A minibinder for a Coriobacteriia MmcQ/YjbR family protein

The site on this target, an MmcQ/YjbR family DNA-binding protein from Coriobacteriia, mixes aromatic rings and a leucine-rich helix with acidic and basic side chains. A binder has to cover the nonpolar surface without stranding the neighboring charges away from water.

Target sequence: MTRDELLALVADRYQTTPEHLWERWPGYAVLRNTSNQKWYGVVMDVPAGRLGLEDAAPDERVDILNVKVDPDDSLVLRLSQDILPAYHMSRRNWVSVRLARVPGELVGELIETSRRLTA

Starting minibinder, 91 residues: GLEAGLTPDERRFVRAIQQGRPIIVSPRAALIALAEEAARETSSPDVKRILSRLIALRRAGPLSFATVRELRKEFRALRRQERREERAARQ

Predicted structure:
Amino acid sequence: MTRDELLALVADRYQTTPEHLWERWPGYAVLRNTSNQKWYGVVMDVPAGRLGLEDAAPDERVDILNVKVDPDDSLVLRLSQDILPAYHMSRRNWVSVRLARVPGELVGELIETSRRLTA
Amino acid sequence: GLEAGLTPDERRFVRAIQQGRPIIVSPRAALIALAEEAARETSSPDVKRILSRLIALRRAGPLSFATVRELRKEFRALRRQERREERAARQ
Repeated sequence: MTRDELLALVADRYQTTPEHLWERWPGYAVLRNTSNQKWYGVVMDVPAGRLGLEDAAPDERVDILNVKVDPDDSLVLRLSQDILPAYHMSRRNWVSVRLARVPGELVGELIETSRRLTA
Repeated sequence: GLEAGLTPDERRFVRAIQQGRPIIVSPRAALIALAEEAARETSSPDVKRILSRLIALRRAGPLSFATVRELRKEFRALRRQERREERAARQ
């Protein structure tokens, strides 16, 4: 799933308008529940070297989505090479999803779960 | 300000990006460490066994999403059983 496909999905399903809160990181976007303003996702472009990825050049920017997960899911989801320890968030309760590599059906499921957990 | 009304997780993110240095993390080592911690915290022999299996699988290499789906079902079931037993013991 591309970044643009993800943003279109959440706009269509959840009426989410992505919020770009930081001029220094223009690719960072916060996804909020409209009813309670809690974050259910954070979209970022991050150099692969900062994510510990070995299948990309260190300076290659990789699109990731942070989502909240059940802690039991965190352990098992991360058996895949494309589900990463959460970047800048609790690694017990969040994961980073490598958008280009994770099946779109799973991304959609993880978003829906994150919305429920942040409700 | 920006931090007003944020959850603890959201506040942690905001502080982490403002302080600047993202942590370079080996995803494999991070998973193994987390699973080892979980194995020390549980008293369930079945949960200890599956966590040892998860550690061994991650050391051998990354898994397909089909295999991950099957393991999610198994692990969720064992953790639900453990939580039910813990609730019963507190009554």

No experiment stands behind the structures or binding outcomes described here; all are computed predictions. Each variant is made from the running best, initially the starting design, and compared with it.

Variant 1. After E10D and F13T, the binder is predicted to bind as before. In its helix 1, D10 still touches target W39 but loses the hydrogen bond to that residue's backbone. T13 keeps target W39 and M89 while giving up W22, Y28, V42, M44 and H88. The contacts do not explain why so much lost packing is tolerated. Neither mutation is kept.

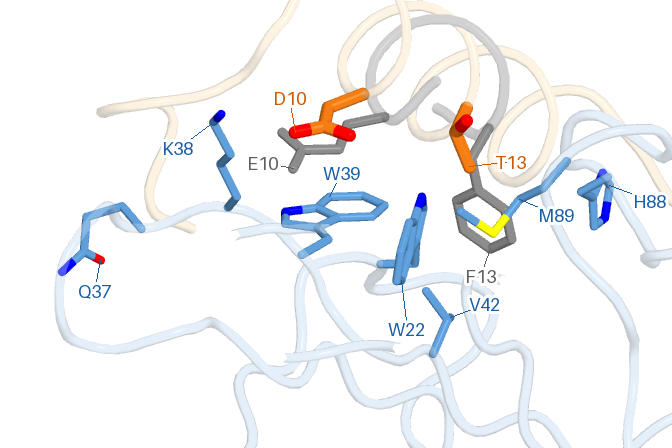
F13T and E10D, with old side chains gray, new ones orange and target residues, including W22, W39, H88 and M89, blue. Only one of the repeated predictions is pictured each time, with dashes for its possible hydrogen bonds; the text follows the consensus of the predictions, so the two can differ.

Variant 2. With P62G, predicted affinity for the target worsens. The binder's loop proline rests against target Q81, whereas glycine makes no lasting contact, and binder P27 leaves target G52, L84 and P85. Glycine may make the loop too flexible, and the proline stays.

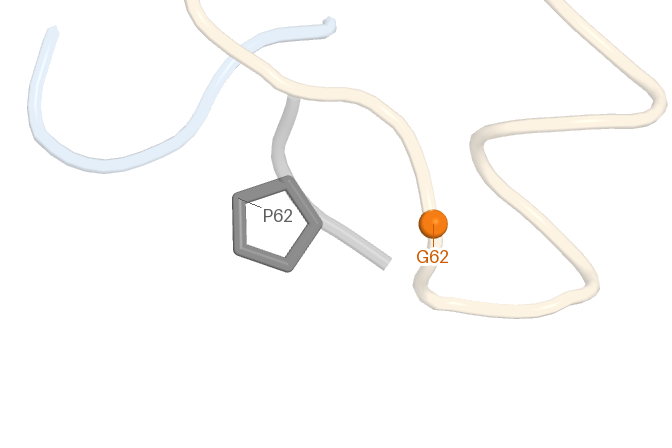
P62G, with the old binder laid onto the new pose and no target residue close enough to draw.

Variant 3. The complex bearing L63A is predicted to be tighter than that of the running best. Both side chains at this loop position touch target L79, but with alanine the two backbones also form a hydrogen bond. A smaller residue plausibly lets the loop settle against the target. L63A is carried forward.

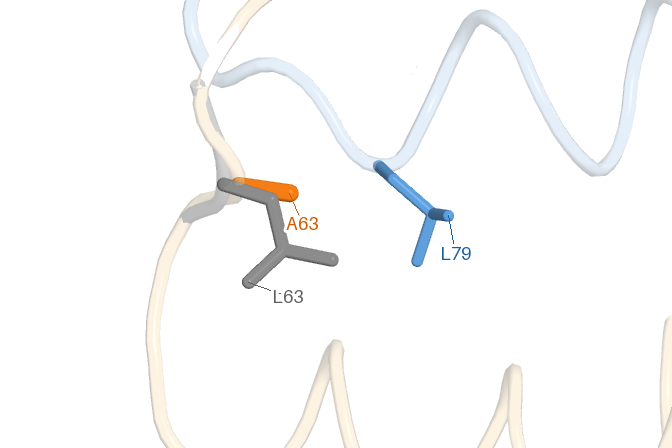
L63A beside target L79.

Variant 4. As far as binding goes, R58F with R72P is predicted to be severely detrimental. Beforehand, binder R58 in helix 3 hydrogen-bonds to the backbone of target R78, and binder R72 in helix 4 forms salt bridges with target D73 and E109. The new complex cannot be modelled reliably. Proline removes a charge and probably distorts the helix, although its effect is not isolated. The pair is discarded.

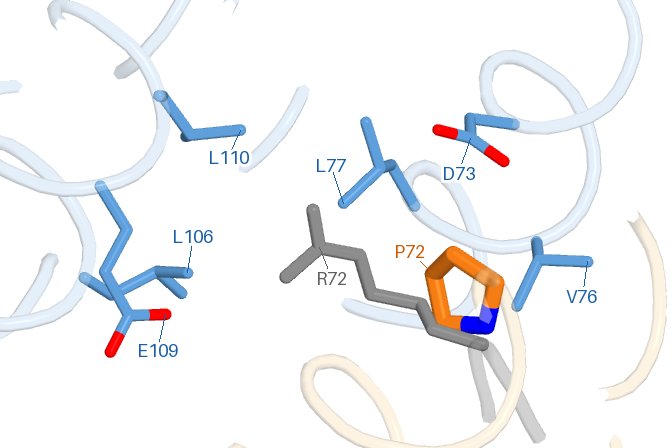
R72P with target residues including D73, V76, L77 and E109.

Variant 5. After R58I and F65S, the binder is expected to hold the target about as tightly as the running best does. I58 keeps target L79 but loses the hydrogen bond to R78. In helix 4, S65 abandons the phenylalanine's contacts with target S80, I83, V102, P103 and L106, at surprisingly little cost. Neither is kept, but this tolerance at position 58 points toward proline as the previous variant's larger problem.

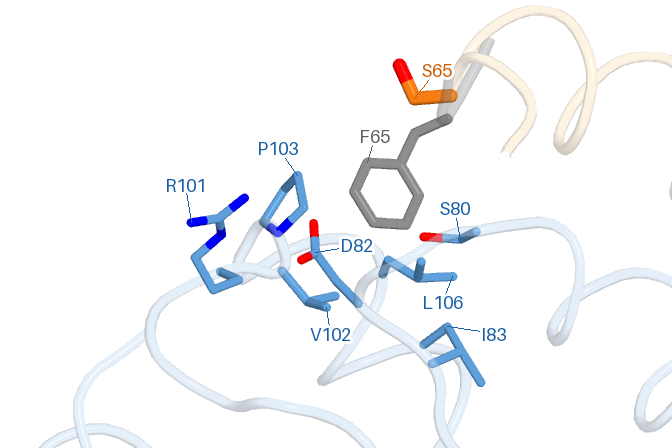
F65S with target residues including S80, I83, V102, P103 and L106.

Variant 6. The I17M and A63Y variant is predicted to bind worse and is dropped. In helix 1, M17 retains target W22 and W25 and trades H88 for Y28. Y63 preserves the backbone hydrogen bond with target L79 but no longer packs against it. Tyrosine may be too bulky for this loop, though either mutation could contribute.

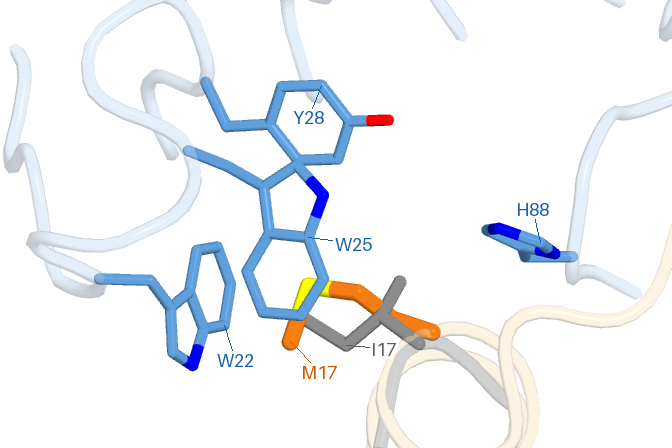
I17M among target W22, W25, Y28 and H88.

Variant 7. After I17L and L34D, the binder is predicted to bind more tightly. L17 adds target Y28 to the contacts with W22, W25 and H88. In helix 2, D34 exchanges leucine's packing against target L75 for salt bridges with target R78 and R91. Fuller aromatic contact and complementary charge are both plausible causes, and the mutations go forward together.

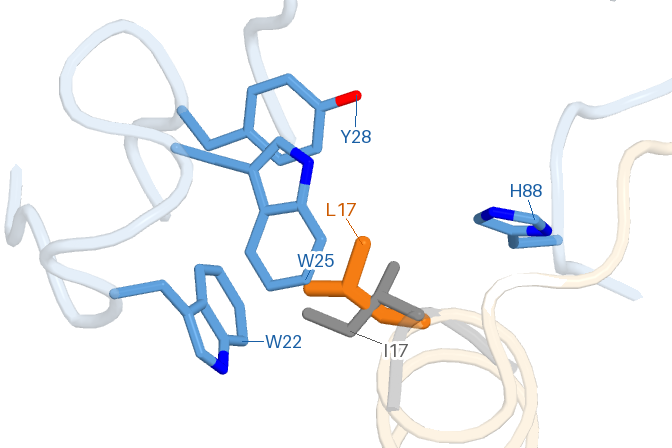
I17L among target W22, W25, Y28 and H88.

Variant 8. With V14M, predicted affinity is maintained. Valine in binder helix 1 touches target W39, and the longer methionine also reaches W22. The cost of ordering a flexible side chain may cancel the extra packing. The running best is unchanged.

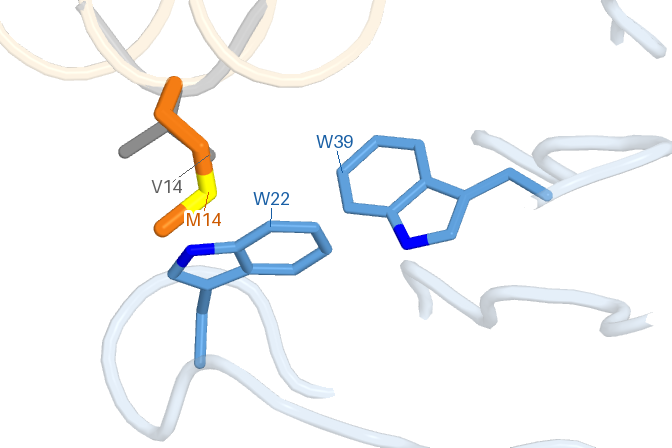
V14M beside target W22 and W39.

Variant 9. The complex bearing L54A is expected to be no tighter or looser than that of the running best. Leucine in binder helix 3 meets target L75, V76 and L79, while alanine reaches only L79. The lost contacts appear to contribute little, and L54 stays.

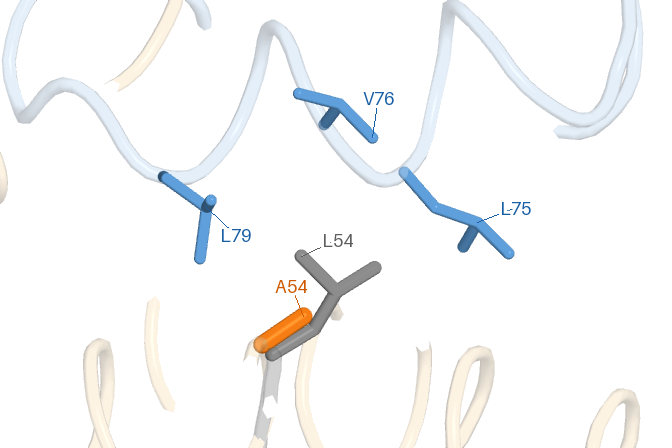
L54A with target L75, V76 and L79.

Variant 10. For binding, F13A with L17V is predicted to be neutral. V17 keeps all of leucine's target partners. A13 retains only target W39 and M89, losing most of the ring's packing and a backbone hydrogen bond with H88. As in variant 1, extensive contact need not make a residue indispensable. Neither mutation is adopted.

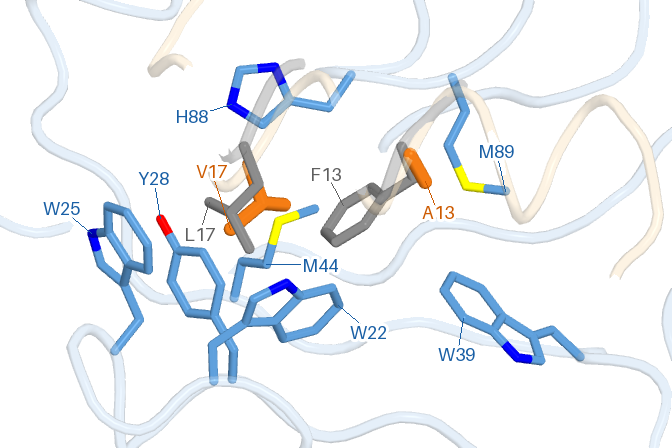
F13A and L17V with target residues including W22, W25, Y28, W39, H88 and M89.

Variant 11. After R69H, the binder is expected to hold the target more loosely than the running best does. Arginine in helix 4 has no persistent target contact, whereas histidine touches target L106. Elsewhere, binder P27 loses target G52, L84 and P85. That shift, or the loss of positive charge near target E105 and E109, may outweigh the new contact. R69 is retained.

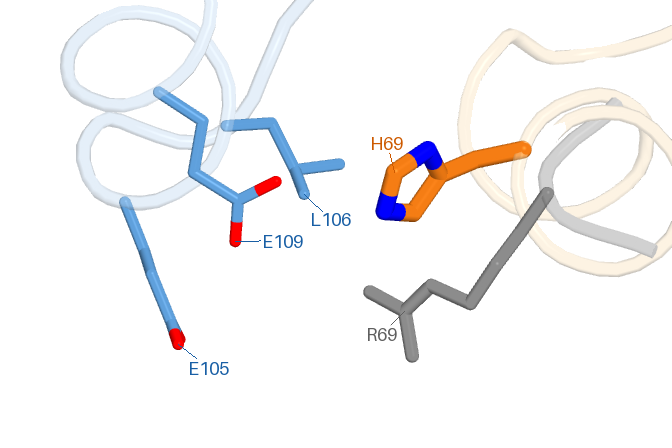
R69H with target E105, L106 and E109.

Variant 12. The V68L variant brings no predicted gain or loss. Either residue in binder helix 4 lies against target V76 and L77, so the extra carbon finds no new partner. The running best keeps valine.

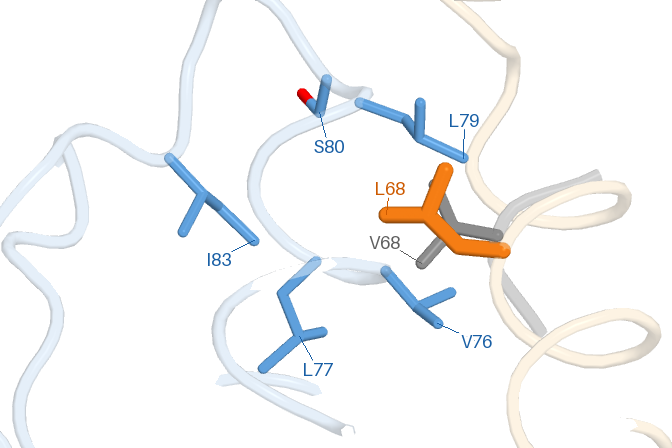
V68L with target V76, L77, L79, S80 and I83.

Variant 13. After L17M and A63V, the binder is expected to bind as before. M17 keeps leucine's aromatic partners. V63 touches target L79 without the backbone hydrogen bond, suggesting that this bond is not essential. Because methionine is tolerated here, tyrosine becomes the likelier liability in variant 6, although the backgrounds differ. Neither mutation is kept.

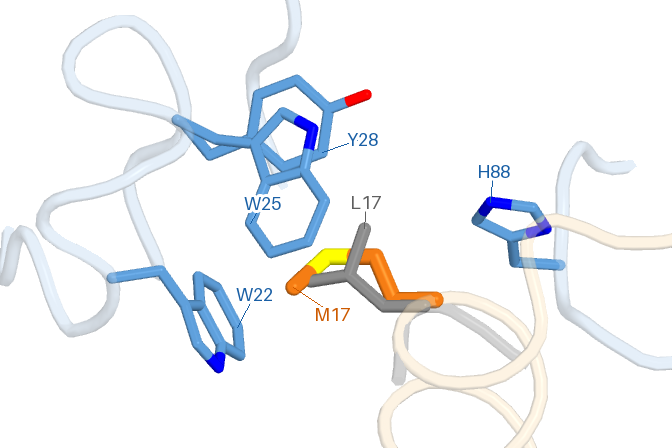
L17M among target W22, W25, Y28 and H88.

Variant 14. With I23L, computed affinity holds steady. This binder loop residue moves its contact from target H88 to R50, apparently an even exchange. The mutation is not carried forward.

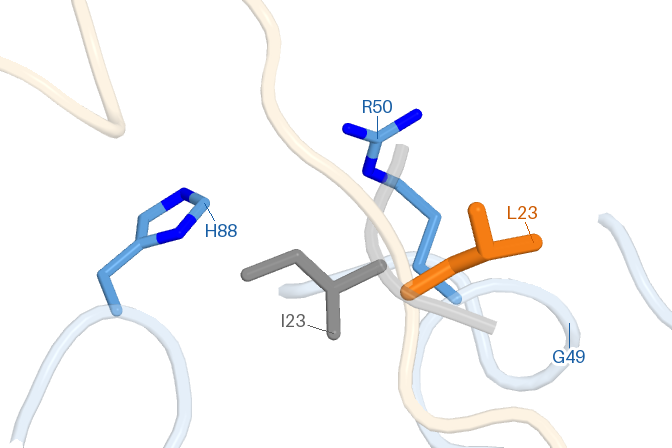
I23L with target G49, R50 and H88.

Variant 15. The complex bearing L31W and L54V is predicted to be looser than that of the running best. In helix 2, W31 keeps target L75, R78 and L79 and adds a hydrogen bond to the L75 backbone. However, V54 loses target L75 and V76, and binder R58 loses its bond to target R78. Since L54A is tolerated, crowding by tryptophan is the more plausible cause. Both mutations are dropped.

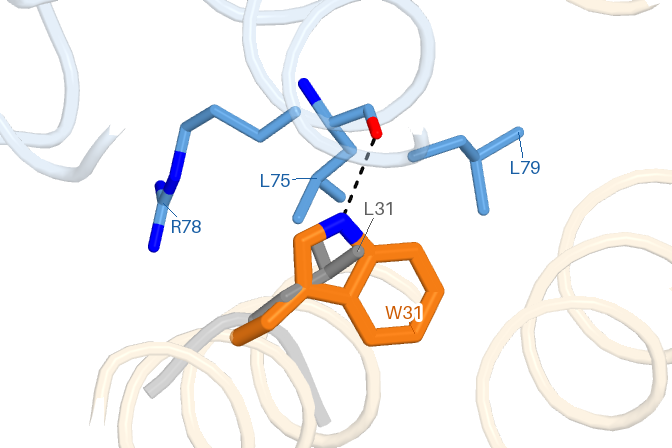
L31W with target L75, R78 and L79.

Variant 16. As far as binding goes, A35L with A38L is predicted to be beneficial. Both alanines in binder helix 2 only graze target L75. L35 now packs against it, while L38 remains at the fringe. Binder R83 also regains a salt bridge with target D72, and binder L54 loses target L75 and V76. Better cover of L75 from helix 2 may explain the gain, but neither mutation is tested alone. Both are kept.

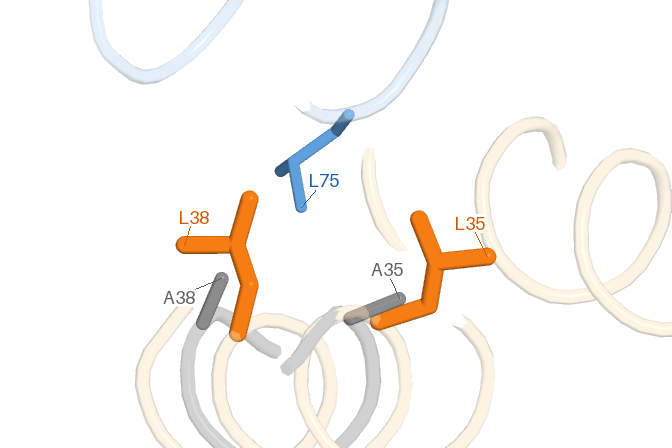
A35L and A38L beside target L75.

The overall best is variant 16, which carries I17L, L34D, A35L, A38L and L63A. It is predicted to bind far better than the start, with a confidently modelled interface.

Final sequence: GLEAGLTPDERRFVRALQQGRPIIVSPRAALIADLEELARETSSPDVKRILSRLIALRRAGPASFATVRELRKEFRALRRQERREERAARQ

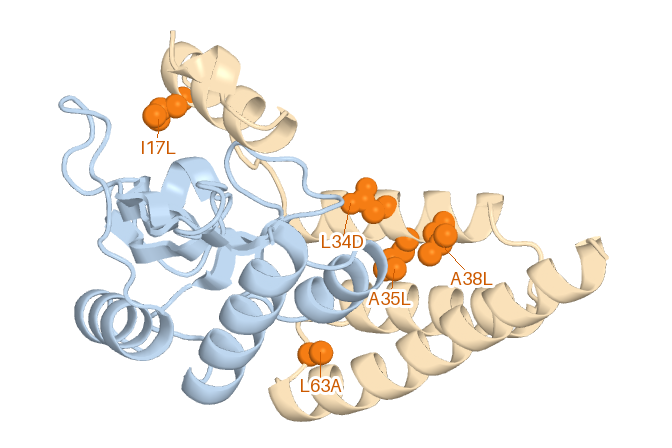
The final complex, with the target pale blue, the binder pale orange and side chains that differ from the start as orange spheres.

The predictions favor a binder that pairs moderate nonpolar side chains with complementary charges. Binder F13 and L17 cover the target's aromatic cluster, while L31 and L35, the latter introduced with L38, meet the helix bearing target L75 and L79. An acid at binder position 34, tested only alongside L17, faces target R78 and R91. Binder arginines 72, 76, 79 and 83 face the acidic patch of target D72, D73 and E109, and arginine is also preferred to histidine at binder position 69. The loop before helix 4 fares best with proline at 62 and a small residue at 63.

The predictions disfavor glycine at binder position 62 and, on the less direct evidence of paired mutations, proline at 72 and large aromatics at 31 or 63. Positions 13, 54 and 65 tolerate smaller residues in the combinations tried, so contact alone is a poor guide to what this target favors.